# Fitting a helical minibinder to the loops of filamentous hemagglutinin

A protein surface built mostly from loops poses a mixed chemical problem: exposed backbone groups need hydrogen-bond partners, prolines offer small nonpolar patches, and acidic and basic side chains lie close together. The site considered here, on bacterial filamentous hemagglutinin, combines such loops with a few strand residues. Nothing below rests on binding measurements; every structure and effect is predicted.

Target sequence: MLGANGTKTASKTLWKGKGKERIDVENPNPGQRPGQVHYQDNKNNKYLYDPETKSFPNAPKSVNKMLSDKKFRAAIDKAMTKYLGE

Starting minibinder, 66 residues: MTDKEANKLYKRYKKYFVSIFRYLTKNGLDDSKEYKKYSKKYRLLMNFYHKGGLINSFLKLIKRIL

A model of the two together, with the target as the first chain:
């Protein structure tokens, strides 16, 4: 279960882009319910990161291309290691 | 239903939706009505379980979505 070995976290922003763009990590119930990492766009659409595919499966290609950005990817990696215990 | 069984169902339906998104994207249909429909269902299901929704209500949501 994602986040079972992680830190209890209500919500934390790990990256900010232009406007409202951000990456948040959430792990409010470690070991009981899966934690999550999501990207939020400027229209308040939230796309969940899937660690199995290492992608945002339901997101446009433009969102998945952002994983090539060093700061964006570093925020995903920090969410996974520091907060979700992966 | 136990927490362990609910987590297995969560993982199963996550894989199901991911396979649909991969198929639709591979075929250039990631802007289609079908893609948007599955995307809404995926978000509802994943967020309901993440937010600590009741396991029996999660089962009802799965049946209603599929």
């Amino acid at each position: 279960m994602l986040g079972a070995n992680g830190t209890k976290t209500a919500s934390k922003t790990l990256w900010k882009g232009k406007g409202k763009e951000r990456i948040d990590v959430e792990n409010p119930n470690p070991g009981q319910r899966p934690g999550q990492v999501h990207y939020q766009d400027n229209k308040n659409n939230k796309y969940l990161y899937d660690p199995e595919t290492k992608s945002f499966p339901n997101a446009p290609k433009s969102v998945n291309k952002m994983l090539s950005d060093k700061k964006f990817r570093a925020a995903i990696d920090k969410a996974m290691t520091k907060y979700l215990g992966e | 239903m136990t927490d362990k069984e609910a987590n297995k169902l969560y993982k199963r339906y996550k894989k199901y939706f991911v396979s649909i998104f991969r198929y639709l994207t591979k075929n250039g249909l990631d802007d289609s009505k079908e893609y948007k429909k599955y995307s809404k269902k995926y978000r509802l299901l994943m967020n309901f379980y993440h937010k600590g929704g009741l396991i029996n209500s999660f089962l009802k949501l799965i049946k209603r979505i599929l």

The binder meets the target mainly through its first two helices. Each mutant is made from, and compared with, the baseline, meaning the best design so far.

## R43→E

With R43→E in helix 2, the binder is predicted to bind far more tightly. The arginine only grazes target K46, whereas glutamate settles against it. Exchanging a positive charge for a negative one beside a lysine probably relieves repulsion. Binder D30, Y35 and Y42 also gain contacts with target K61, A59 and L48, respectively. This mutant becomes the baseline.

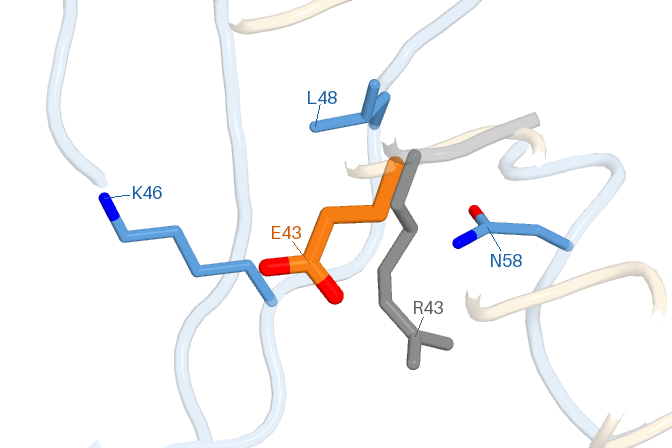
R43→E near target K46, L48 and N58, with the old side chain gray, the new one orange and target residues blue. Dashes in these pictures mark polar contacts in a single prediction; some don't hold up in repeat predictions, and the text doesn't count them.

## D30→V/Y49→W

The D30→V/Y49→W mutant is predicted to bind far more weakly. In the baseline, binder loop residue D30 hydrogen-bonds to the backbone of target K61, while Y49 in helix 2 lies against target R33 and P34. The mutant cannot be placed reliably on the target, so its contacts offer no explanation.

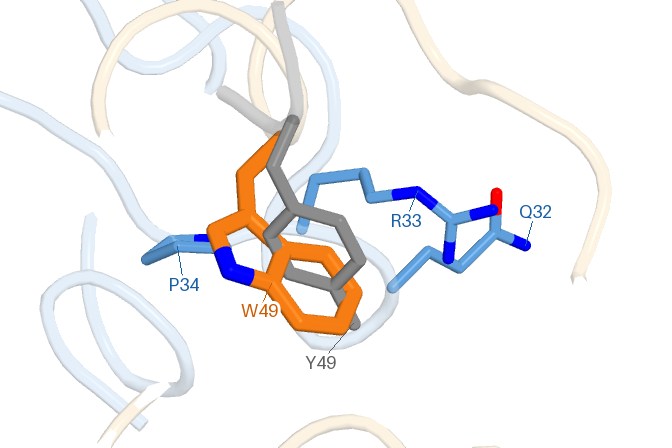
Y49→W with target Q32, R33 and P34.

## Y10→I/Y49→E

Combining Y10→I in helix 1 with Y49→E gives much weaker predicted binding. Both tyrosines rest on target P34, and neither new residue does, although E49 forms a salt bridge with target R33. Aromatic faces suit proline rings, and the new charge pair seems a poor substitute.

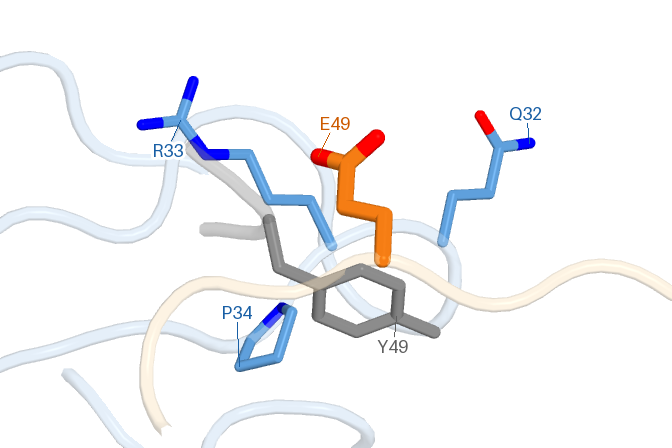
Y49→E beside target Q32, R33 and P34.

## V18→E/Y42→H

A binder carrying V18→E in helix 1 and Y42→H in helix 2 is predicted to bind much more weakly. E18 keeps valine's contact with target P57 but brings a negative charge near target D50, and binder K14 loses its salt bridge to target E52. H42, like the tyrosine, touches target L48 and N58. Repulsion is a plausible cause, though the smaller ring may contribute.

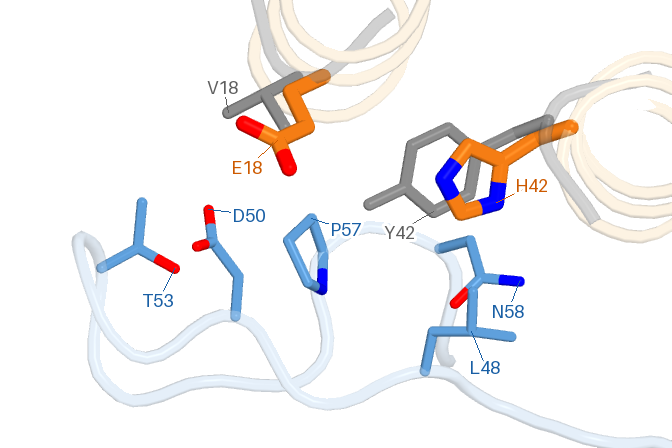
V18→E/Y42→H with target L48, D50, T53, P57 and N58.

## Y35→F/L54→K

The Y35→F/L54→K mutant is predicted to bind more tightly. Removing the hydroxyl at position 35, in helix 2, sacrifices hydrogen bonds to the backbone of target P57 and A59, but the ring now nestles against N58 and A59. Binder T25 also reaches target K61. Loop position 54 has no lasting target contact before or after. The fit may be closer, but the two effects cannot be separated. Both replacements enter the baseline.

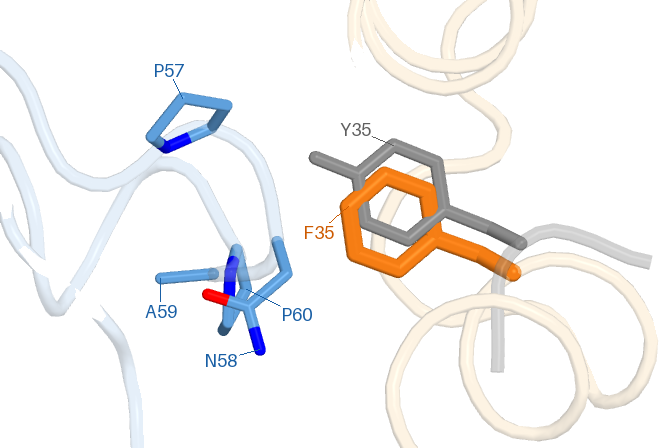
Y35→F beside target P57, N58, A59 and P60.

## N47→T/Y49→Q

Predicted binding weakens with N47→T/Y49→Q, both in helix 2. Threonine loses the asparagine's hydrogen bond to target Q36. Glutamine merely brushes target P34, where tyrosine engages both R33 and P34. The binder shifts and its Y10 also leaves that proline, suggesting that the original pair helps hold it in position.

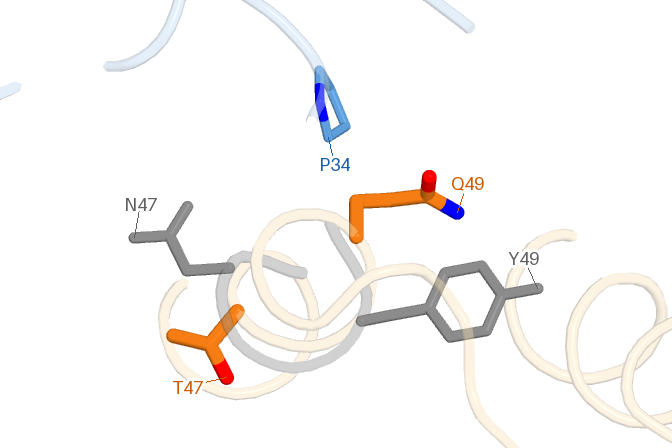
N47→T/Y49→Q with target P34, the old binder superimposed on the new pose.

## K40→Q/Y49→Q

When Y49→Q is paired with K40→Q, also in helix 2, the binder is predicted to bind far more weakly. Q49 touches target P34 but loses the tyrosine's contacts with target R33, and binder Y10 again leaves the proline. Neither residue at position 40 engages the target consistently, so the contacts do not explain why this mutant fares worse than the previous one.

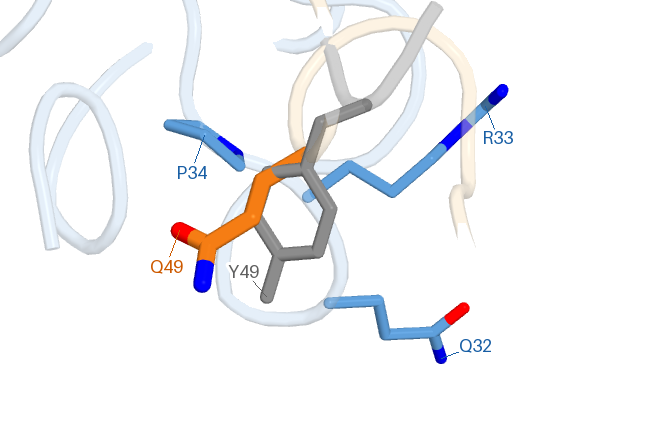
Y49→Q near target Q32, R33 and P34.

## S39→T/M46→F

The helix 2 pair S39→T/M46→F greatly weakens predicted binding. Serine hydrogen-bonds to both the backbone and side chain of target N58, which threonine scarcely reaches. Methionine touches target L48, while phenylalanine extends to target Q36, H38, K46 and Y47 as well. Meanwhile binder T25, D30 and E43 lose contacts, so the added bulk may disturb the fit elsewhere.

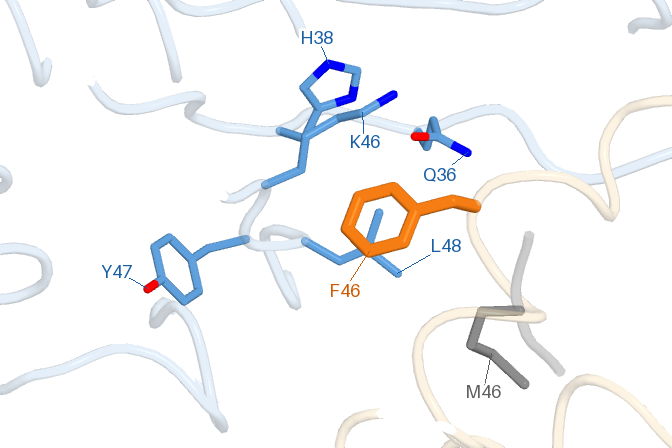
M46→F with target Q36, H38, K46, Y47 and L48, the old binder superimposed on the new pose.

## D30→H/K51→Y

With D30→H/K51→Y, the binder is predicted to bind far more weakly. H30 stays against target P60 but hydrogen-bonds to the backbone of A59 instead of K61. At the end of helix 2, Y51 replaces lysine's salt bridge to target E26 with a hydrogen bond. Binder T25, F35 and S39 all lose contacts, suggesting a looser hold on target N58 through K61.

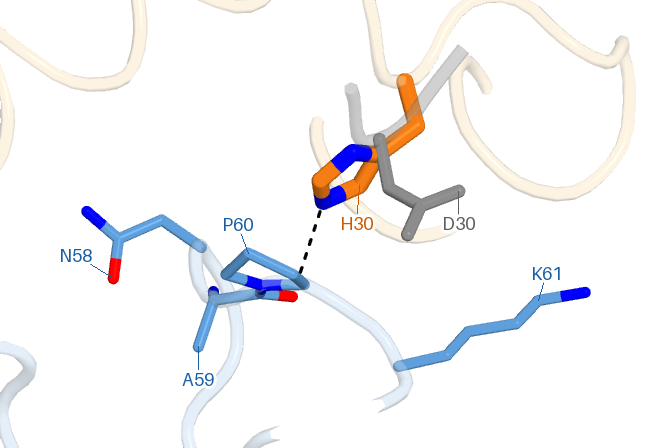
D30→H beside target N58, A59, P60 and K61.

## D30→S/S39→N

Much weaker binding is predicted for D30→S/S39→N. S30 gives up the aspartate's contacts with target P60 and K61. N39 still hydrogen-bonds to the side chain of target N58, but no longer to its backbone. Both replacements erode contact with the same stretch, and either could be responsible.

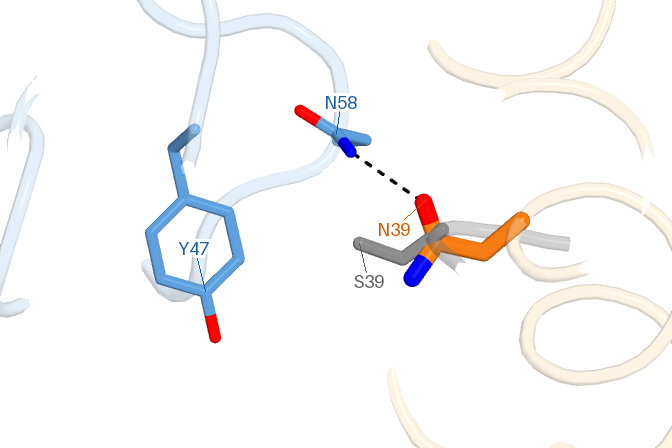
S39→N with target Y47 and N58.

## F21→L/N47→T

The F21→L/N47→T mutant is predicted to bind more weakly. In helix 1, leucine preserves phenylalanine's contacts with target P57 and N58, while T47 again lacks the hydrogen bond to target Q36. Threonine may be too short to make it, although losing the aromatic ring could also matter.

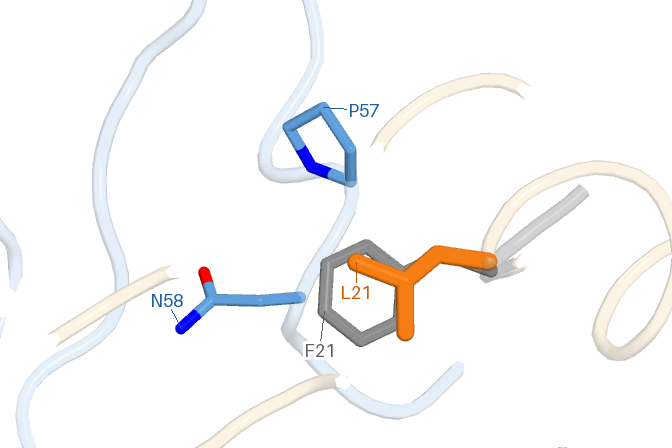
F21→L beside target P57 and N58.

## H50→Y/G52→T

Predicted binding falls sharply with H50→Y/G52→T. H50, in helix 2, hydrogen-bonds to target E26 and the P34 backbone while nestling among P28, G35 and Q36. Tyrosine touches target P34, G35 and L48 but makes neither bond, perhaps because it is too long for this niche. Binder loop position 52 stays peripheral, though replacing glycine could strain the backbone.

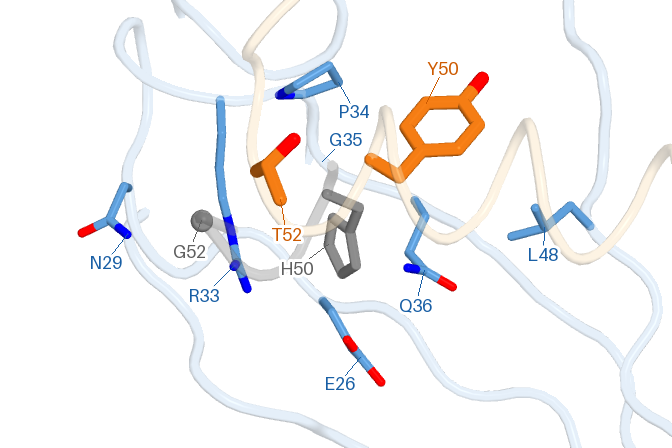
H50→Y/G52→T with target E26, N29, R33, P34, G35, Q36 and L48.

## K51→H

The single mutant K51→H is predicted to bind more weakly. Lysine forms a salt bridge with target E26, despite lying near the positive target K46. Histidine, usually neutral, offers E26 only a hydrogen bond, so the lost charge attraction may account for the decline.

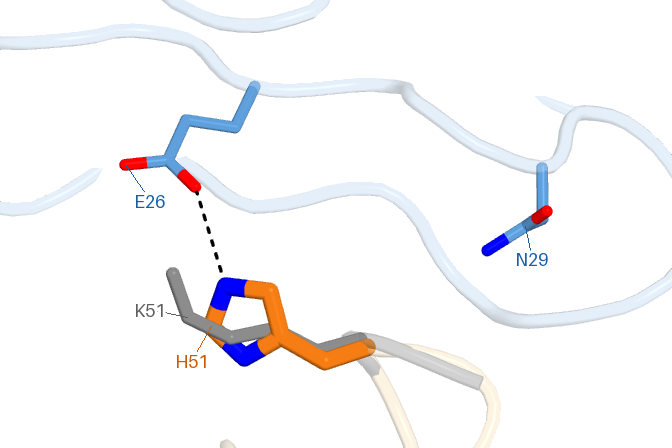
K51→H near target E26 and N29.

## D30→L

On its own, D30→L yields a binder predicted to bind far more weakly. Leucine's side chain cannot hydrogen-bond, and the contacts with target P60 and K61 disappear. The binder shifts, and its T25, F35 and S39 lose contacts too. The aspartate therefore appears to anchor this end of the interface.

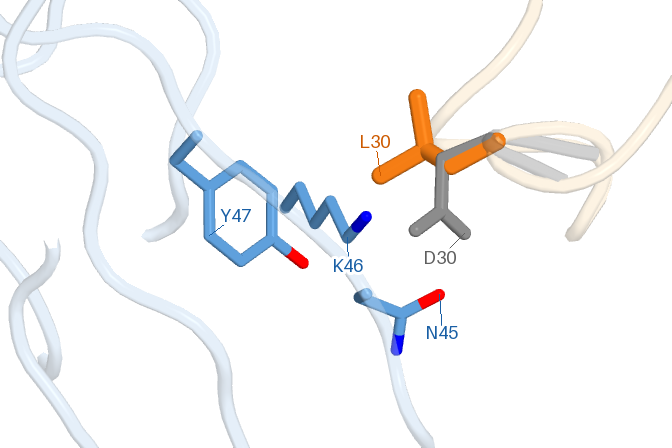
D30→L with target N45, K46 and Y47, the old binder superimposed on the new pose.

## S39→W/G52→L

For S39→W/G52→L, the prediction is much weaker binding. In the baseline, S39 fits closely against target N58, and G52 skims target N29 and R33. Crowding by the larger side chains is plausible, but the mutant has no dependable bound structure to confirm it.

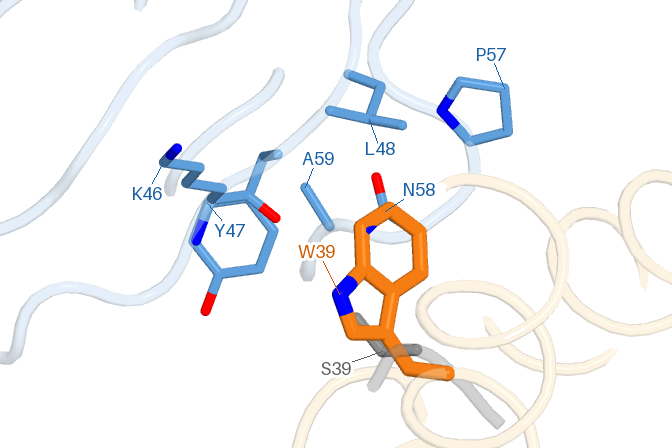
S39→W with target K46, Y47, L48, P57, N58 and A59, the mutant superimposed on the earlier design's pose.

## D3→E/I55→P

The D3→E/I55→P mutant is predicted to bind more tightly. In helix 1, D3 has no stable target partner, whereas the longer glutamate forms a salt bridge with target R33. Position 55, at the start of helix 3, only grazes R33 in either form. The new bridge may help, as may proline's rigidity. The gain comes even though binder K51 loses its bridge to target E26 and binder D30 keeps only its hydrogen bond with target K61. Both replacements are retained.

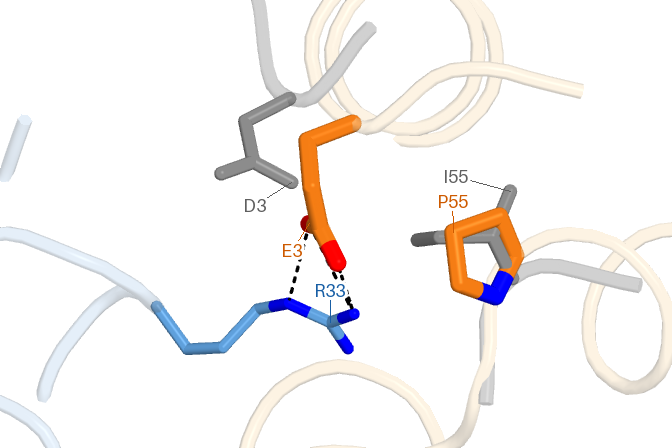
D3→E/I55→P with target R33.

## What the target asks of a binder

The best design carries D3→E/Y35→F/R43→E/L54→K/I55→P and is predicted to bind far more tightly than the start, with a confidently modelled interface.

Final sequence: MTEKEANKLYKRYKKYFVSIFRYLTKNGLDDSKEFKKYSKKYELLMNFYHKGGKPNSFLKLIKRIL

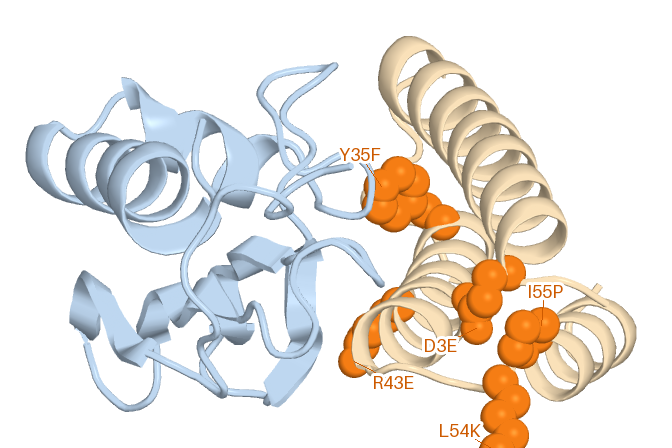
The final complex, with the target pale blue, the binder pale orange and side chains that differ from the start as orange spheres.

Along target P57 through K61, the predictions favor a binder with aspartate at 30, a small hydrogen-bonding serine at 39, and nonpolar side chains at 18, 21 and 35. Around target E26 and R33 through Q36, they favor tyrosines at 10 and 49, histidine at 50, asparagine at 47 and lysine at 51. Binder Y42 and M46 cover target L48.

Complementary charge is also favored, most clearly glutamate at 43 beside target K46. Binder E3 likewise pairs with target R33, and binder K14 with target D50 and E52.

The predictions argue against replacing binder D30, enlarging positions 39 or 50, exchanging Y49 for a polar, nonaromatic residue, or placing an acid near target D50. Only positions 30, 43 and 51 are tested alone, so the other preferences are less certain.